Minibinder designs against the bacterial endoribonuclease YbeY

The most distinctive residue at this site is a histidine, one of three that YbeY, a metal-dependent bacterial endoribonuclease, uses to hold its metal ion. The binder is a single chain of 65 residues.

Target, YbeY: MDPSDHWGVQYAVSRRGIPASISFRYWIDRSLAFLKVRGAGTVRIVDEQESAALNLAYRGKSAPTNVLSFVFEPPIGWSGDYLGDLVICAPVVQREALEQRKSPRAHWAHLTVHGVLHLLGYDHLDPRDAQEMESREIQILQMMGFADPYQDSEDAMAGSRSTLAELQENHVFQ
Starting binder: MPREIRPPDSPYRVLDAEELAPGDPSLARVRLQMASAPEDDEPSAFEMPLPVDADGRVLPPKARN

Every structure here, and every verdict on binding, came from computation; nothing was measured.

That histidine is the target's His118, with His114 and His124 nearby. In the starting model, the binder's C-terminal Asn65 reached this area, making a backbone hydrogen bond to His114, while Arg64 packed against His118. The rest of the interface was spread widely. Binder Tyr12 met target Glu50 and Leu54, Leu27 lay on the loop residue Trp78, and Phe46 covered Gln10 and Arg44. Each design below was compared with the baseline, meaning the best design up to that point.

Design 1. Pro7Leu/Ala21Leu/Ala45Pro/Pro51Gln was a better predicted binder than the starting design, and all four changes were carried forward. Leu21, in a loop, now packed on target Trp78, where Ala21 had touched nothing. Pro45 gained a backbone hydrogen bond to Arg44. Gln51, on the third strand, exchanged packing on Phe72 for a side-chain hydrogen bond to the backbone of Glu73. Leu7 kept only a light touch on Tyr58. The larger apolar surface at Trp78 probably helped, but the four changes cannot be separated.

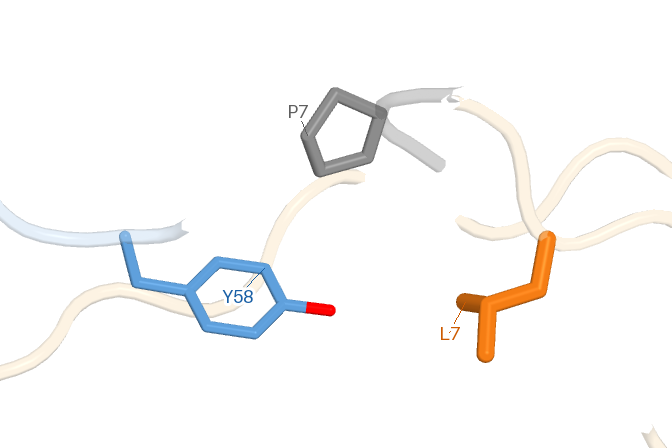
Pro7Leu beside target Tyr58, with the old side chain gray, the new one orange, the target residue blue, and the old binder laid onto the new pose. In every panel, a dashed line is a polar contact in that particular model; some don't hold up in repeat predictions, and the text doesn't count them.

Design 2. With Glu42Pro alone, the design was again a better predicted binder, and Pro42 joined the baseline. This loop residue touched no part of the target before or after. The neighboring Pro43 did gain packing on target Ala12, and Glu47 a backbone hydrogen bond to Gln10. Proline restricts a chain's flexibility, so a steadier loop is a plausible reason.

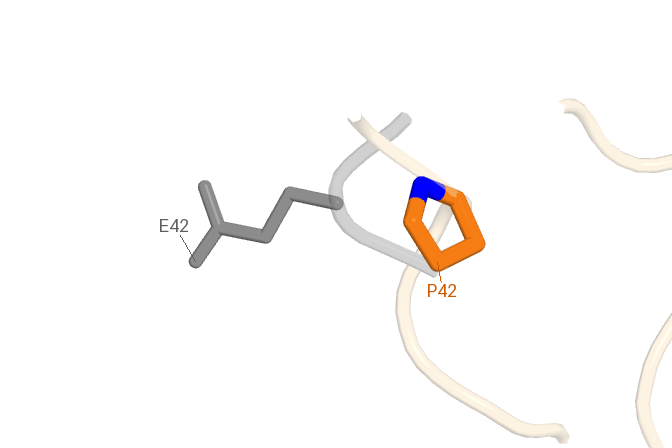
Glu42Pro in its binder loop, with no target residue close enough to be drawn.

Design 3. Tyr12Leu made a poorer predicted binder, so the baseline kept Tyr12. On the first strand, Tyr12 had hydrogen-bonded to target Glu50 and packed on both Glu50 and Leu54. Leu12 still packed on Leu54 but lost Glu50 altogether. Leucine has no polar group in its side chain to offer Glu50, which likely explains the drop, even though Met34 gained packing on Ala53.

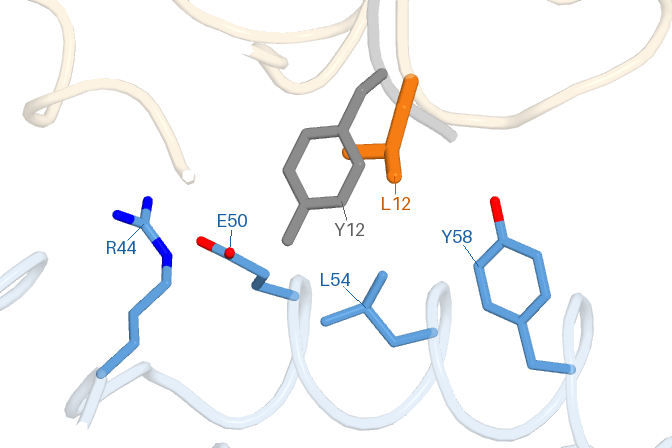
Tyr12Leu, with target residues Arg44, Glu50, Leu54 and Tyr58.

Design 4. Pro11Lys was a far poorer predicted binder and was not kept. In the baseline, Pro11 sat in a loop and packed on target Ala53. With lysine there, the model could not place the binder with confidence, so its contacts cannot be read. A long, charged side chain is probably a poor replacement for a compact apolar one against alanine.

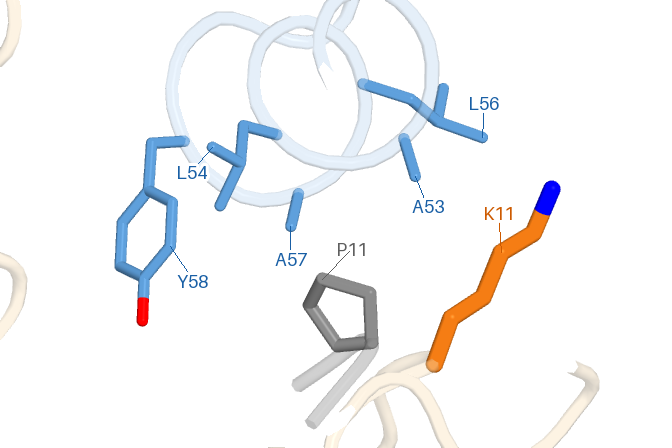
Pro11Lys, with target residues Ala53, Leu54, Leu56, Ala57 and Tyr58.

Design 5. Leu20Lys/Pro61Tyr/Lys62Ile/Asn65Gln together gave a poorer predicted binder, and the baseline stood. Asn65 had hydrogen-bonded to target Arg59 and Thr65 and, through its backbone, to all three histidines; Gln65 kept only a faint contact with His118. Lys20 lost Trp78, and Tyr61 kept Phe70 but not Tyr58. Ile62 retained its strand pairing with Val71 and added packing on Glu73. The whole binder also shifted, so the loss cannot be assigned to one change.

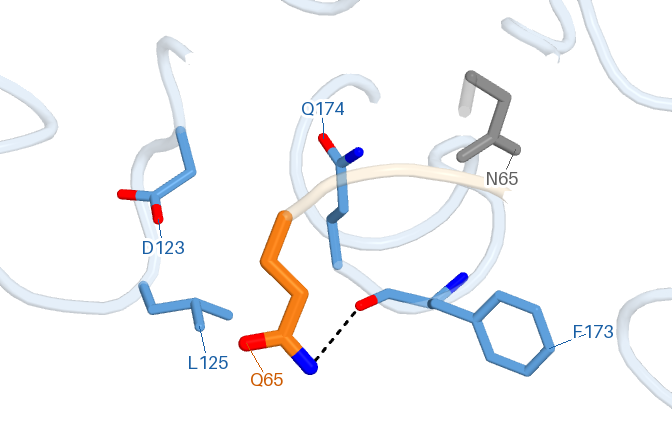
Asn65Gln, with target residues Asp123, Leu125, Phe173 and Gln174 and the old binder laid onto the new pose.

Design 6. Leu27Lys/Asn65Leu was a far poorer predicted binder, and neither change was carried forward. Leu27, on the second strand, had packed on target Phe72, Pro75 and Trp78; Lys27 kept the last two but lost Phe72. At the C-terminus, Leu65 merely grazed Arg59 and the three histidines, and Asn65's hydrogen bonds were gone. An apolar side chain cannot replace asparagine's polar contacts, which may account for part of the fall.

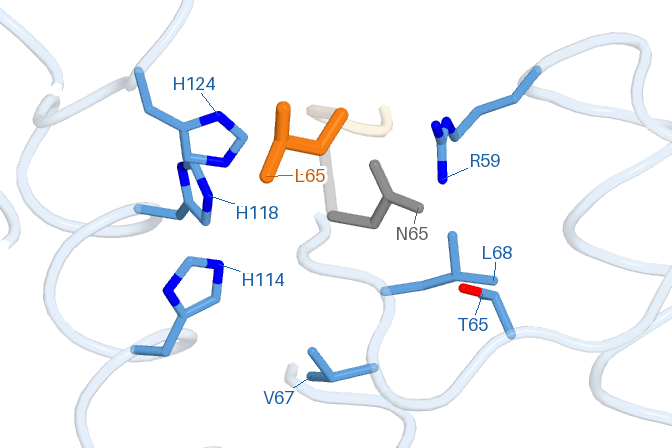
Asn65Leu, with target residues Arg59, Thr65, Val67, Leu68, His114, His118 and His124.

Design 7. For Ser44Thr/Pro61Val the outcome was a poorer predicted binder, leaving the baseline unchanged. Val61 still packed on target Tyr58 and Phe70, just as Pro61 had. Thr44 lost the backbone hydrogen bond that Ser44 had made to Arg44, and neighboring Pro45 lost its own. Phe46 moved off Asp85 but gained Gln10. These mixed contacts do not settle which change did the harm.

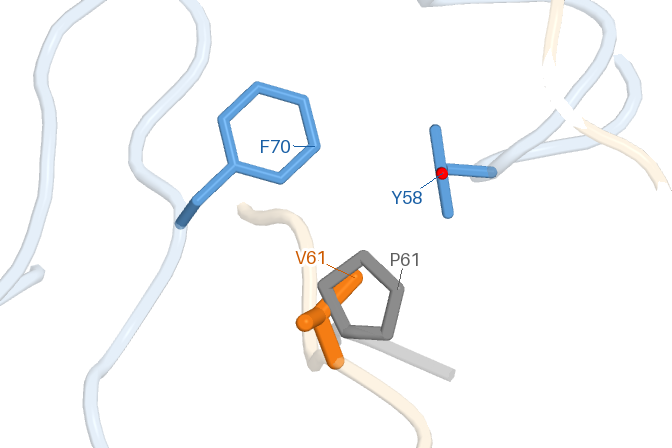
Pro61Val, with target residues Tyr58 and Phe70.

Design 8. Pro11Asp/Asn65Lys proved a far poorer predicted binder, and the baseline held. Pro11 had packed on target Ala53, and Asn65 had bonded with Arg59, Thr65 and the histidines. No dependable placement emerged for the changed binder, so nothing can be said of its new contacts. Lys65 would bring a positive charge toward positively charged Arg59, a possible cost, though Asp11 may matter as much.

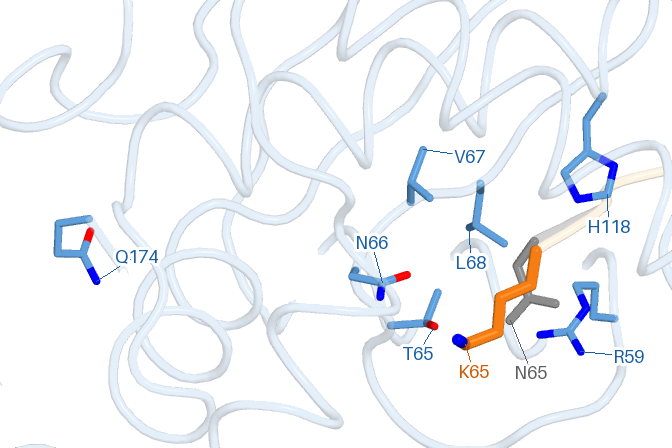
Asn65Lys, with target residues Arg59, Thr65, Asn66, Val67, Leu68, His118 and Gln174.

Design 9. Ser10Ala/Pro11Arg/Tyr12Leu/Pro45Ser was a far poorer predicted binder and was set aside. Three of these positions are consecutive: Ser10 lightly touched target Tyr58, Pro11 packed on Ala53, and Tyr12 engaged Glu50 and Leu54. Pro45, farther along, bonded to Arg44 through its backbone. The model gave no trustworthy position for the changed binder. Removing tyrosine's polar group near Glu50 is one likely cost among several that cannot be separated.

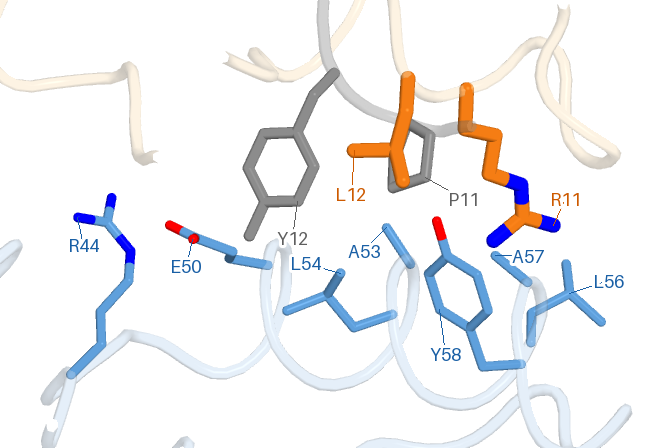
Tyr12Leu and Pro11Arg, with target residues Arg44, Glu50, Ala53, Leu54, Leu56, Ala57 and Tyr58.

Design 10. Lys62Arg, made alone, was a poorer predicted binder, so Lys62 stayed. Both residues kept the fourth strand's backbone pairing with target Val71, and Arg62 added a salt bridge with Glu73. Elsewhere, Pro43 lost Ala12, and Ser44 and Pro45 lost their backbone hydrogen bonds to Arg44. The contacts do not clearly explain the result; the extra charge pairing simply did not bring a predicted gain.

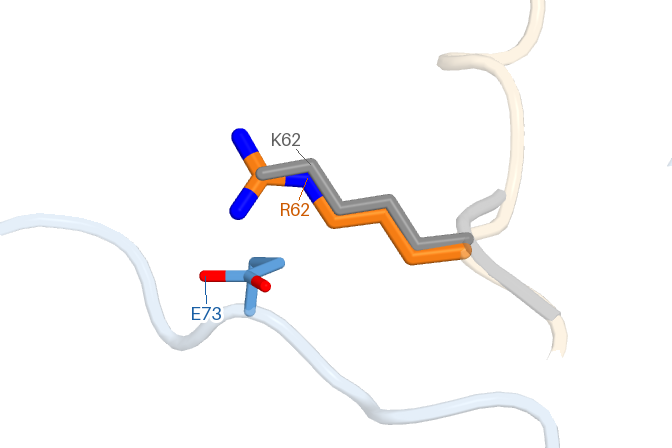
Lys62Arg, with target residue Glu73.

Design 11. Leu21Ala/Pro45Ala was about as good a predicted binder as the baseline, which was left as it was. Ala21 no longer reached target Trp78, and Ala45 lost the backbone hydrogen bond to Arg44. Leu20 also left Trp78, while Pro43 and Ser44 lost the same contacts as in design 10. Met48 gained Thr42 and Pro11 gained Leu54, which may have offset some of this. As a pair, at least, Leu21 and Pro45 did not appear essential.

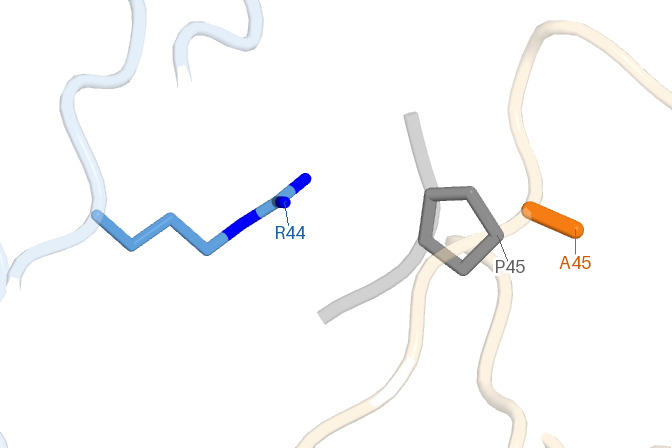
Pro45Ala, with target residue Arg44.

Design 12. Ser10Leu was a far poorer predicted binder, and Ser10 was retained. In the baseline this small loop residue only brushed target Tyr58, yet replacing it left the model without a reliable binding arrangement. Leucine is bulkier and lacks serine's hydroxyl, so either size or lost polarity could be responsible.

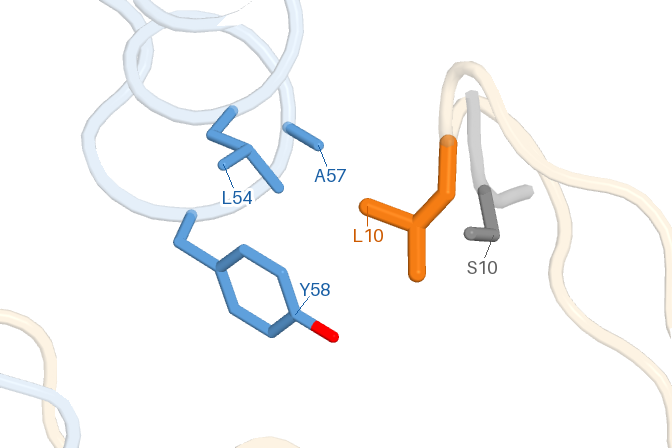
Ser10Leu, with target residues Leu54, Ala57 and Tyr58.

Design 13. Ser10Gly/Pro43Val/Ser44Arg/Gln51Tyr gave a far poorer predicted binder, and none of the four entered the baseline. Ser10 had touched target Tyr58, Pro43 had packed on Ala12, and Ser44 had bonded to Arg44 through its backbone. Gln51 had held the backbone of Glu73 and packed on Pro75. The new complex could not be modeled confidently. Placing Arg44 of the binder near Arg44 of the target would set like charges together, one plausible problem among four changes.

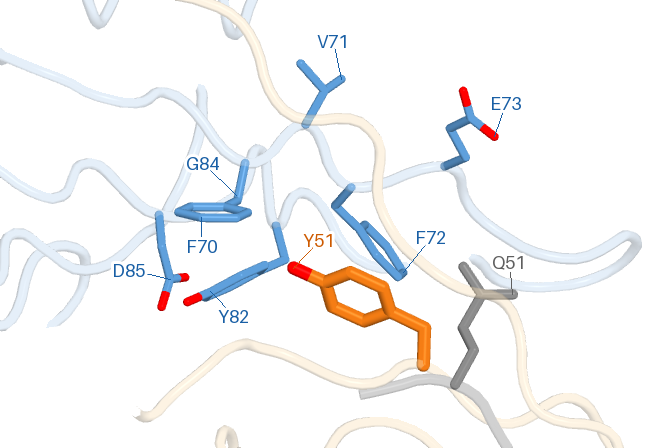
Gln51Tyr, with target residues Phe70, Val71, Phe72, Glu73, Tyr82, Gly84 and Asp85.

Design 14. Pro45Leu/Glu47Phe was a far poorer predicted binder, so the baseline remained. Leu45 kept the backbone hydrogen bond to target Arg44 and added one to Gln10. Phe47, on the third strand, lost Glu47's backbone hydrogen bond to Gln10 and made only glancing contact with Gln10, Thr42, Tyr82 and Asp85. Ser10 gained a hydrogen bond to Tyr58, but Pro43 and Ser44 lost theirs to Ala12 and Arg44, respectively packing and bonding. Suspicion falls more on Phe47, though no design tested it alone.

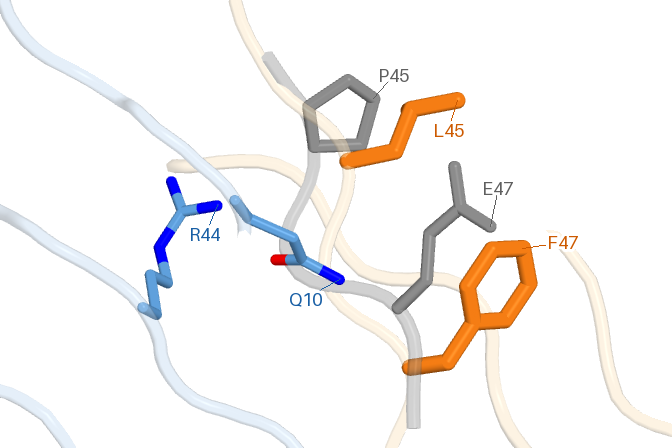
Glu47Phe and Pro45Leu, with target residues Gln10 and Arg44.

Design 15. Phe46Asp alone made a far poorer predicted binder, and Phe46 stayed in the baseline. On the third strand, Phe46 had packed on target Arg44, Asp85 and Val87. With aspartate, the binder's position became too uncertain to interpret. Losing a broad aromatic surface and placing a negative charge near Asp85 probably both counted against it.

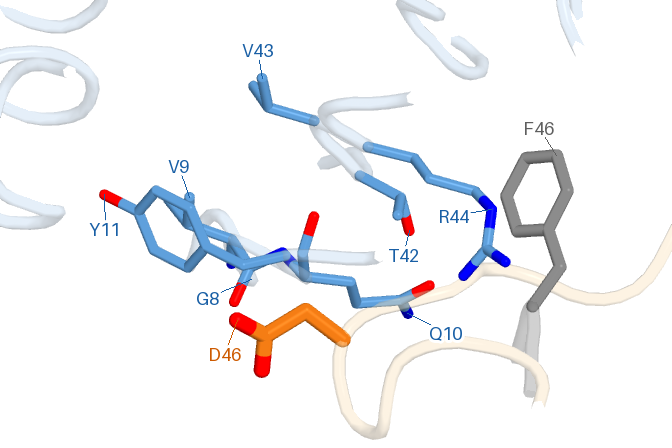
Phe46Asp, with target residues Gly8, Val9, Gln10, Tyr11, Thr42, Val43 and Arg44 and the variant laid onto the earlier design's pose.

Design 16. Tyr12Trp/Leu20Trp/Met48Glu/Pro49Leu was a far poorer predicted binder, and all four were dropped. Tyr12 had served Glu50 and Leu54, Leu20 had packed on Trp78, Met48 on Asp85, and Pro49 on Tyr82, all on the target. No convincing interface was predicted afterward. Glu48 would put a negative charge near Asp85, a likely handicap, but the other three changes cannot be cleared.

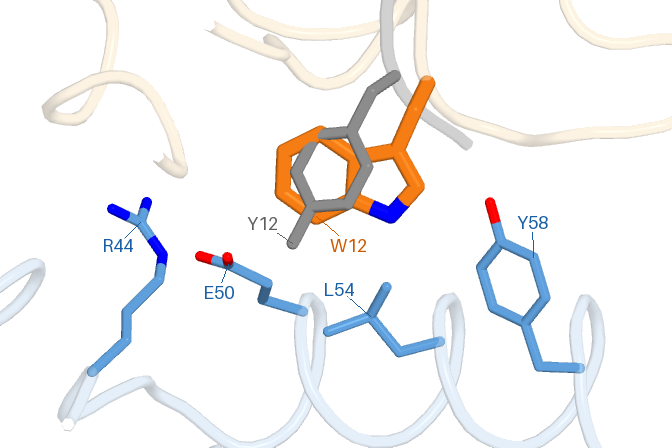
Tyr12Trp, with target residues Arg44, Glu50, Leu54 and Tyr58.

Design 17. Met34Lys/Pro61Tyr was a far poorer predicted binder, and the baseline was unaltered. Met34, on the second strand, had packed on target Glu50, and Pro61 on Tyr58 and Phe70. Lysine might have been expected to suit Glu50, yet the prediction gave no settled complex. The old contacts alone do not show which change was responsible.

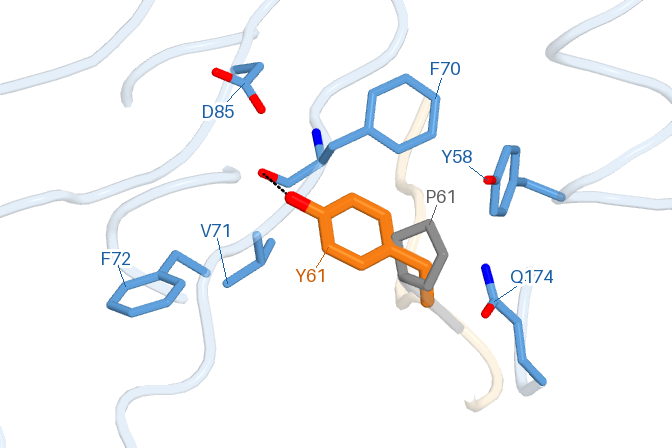
Pro61Tyr, with target residues Tyr58, Phe70, Val71, Phe72, Asp85 and Gln174.

Design 18. Val30Leu/Ser36Asp was a far better predicted binder, and both changes were carried forward. Asp36, in a loop, kept the hydrogen bond to target Gln49 that Ser36 had made. Leu30, on the second strand, touched no target residue, as Val30 had not. Ser10 gained a hydrogen bond to Tyr58, while Leu20 lost Trp78 and Glu47 lost Gln10. So modest an exchange of contacts does not explain so large a gain, and the two changes were never separated.

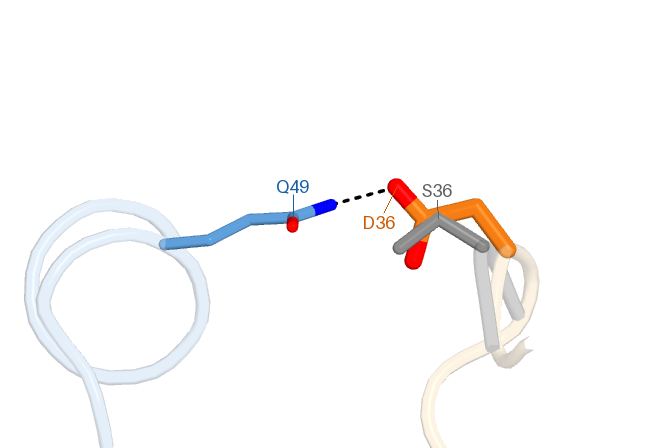
Ser36Asp, with target residue Gln49.

Design 19. Pro11Arg, tried on the new baseline, was a far poorer predicted binder and was rejected. Pro11 still packed on target Ala53 before the change; with arginine, the model lost any firm placement of the binder. As with Pro11Lys, a long charged side chain probably suits this apolar contact badly.

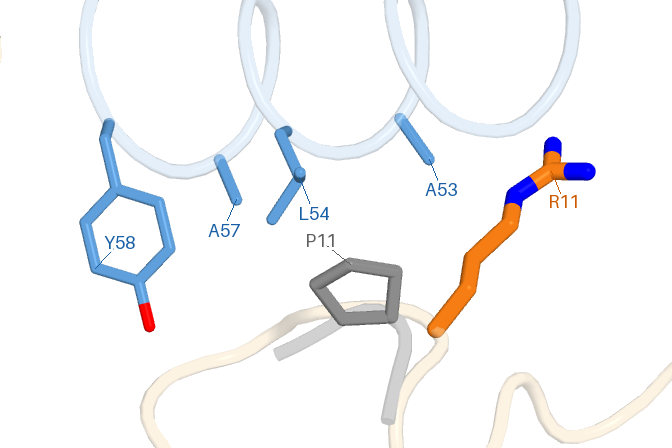
Pro11Arg, with target residues Ala53, Leu54, Ala57 and Tyr58.

The best predicted binder overall was therefore design 18, which carries Pro7Leu, Ala21Leu, Val30Leu, Ser36Asp, Glu42Pro, Ala45Pro and Pro51Gln relative to the start. It was a far better predicted binder than the starting design.

Final binder: MPREIRLPDSPYRVLDAEELLPGDPSLARLRLQMADAPEDDPPSPFEMPLQVDADGRVLPPKARN

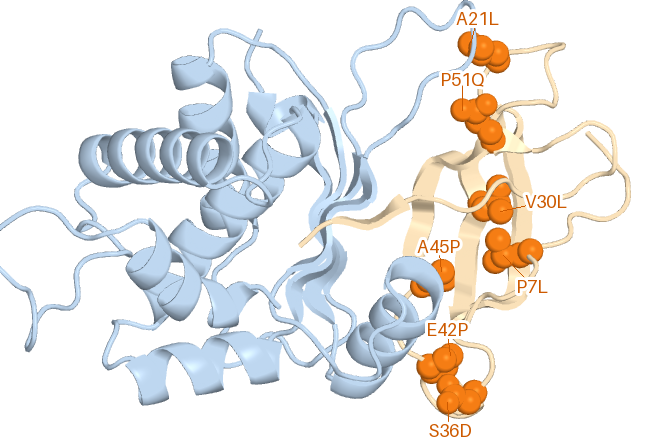
The whole final complex, with the target pale blue, the binder pale orange, and the side chains that differ from the start shown as orange spheres.

What this target wants from a binder

The predictions favor a compact, uncharged residue at position 11, where proline meets target Ala53: lysine and arginine each failed to hold a confident complex on their own. Next to it, they favor a small polar residue at 10, near Tyr58, and tyrosine at 12, which can both hydrogen-bond to Glu50 and pack on Leu54. Leucine was unfavorable at either position when tried alone.

On the third strand, Phe46 looks central. Its aromatic surface covers Arg44, Asp85 and Val87, and aspartate there was strongly disfavored. Apolar Leu27 suits Phe72, Pro75 and Trp78, and Asn65 suits the polar ground around Arg59, Thr65 and the histidines. Support for these two is less direct, since their replacements always came with other changes. The same caution applies to Pro61, against Tyr58 and Phe70.

Some positions look more forgiving. Alanine at 21 and 45 together cost little in the predictions, although other changes at 45 appeared in much poorer combinations. At 62, lysine is favored over arginine despite the latter's salt bridge with Glu73. Proline at 42 is favored without touching the target, and Leu30 with Asp36 is favored as a pair.

Above all, the predictions advise against placing charge on the apolar contacts at 11 and 46, and against judging a change only by the contacts it adds.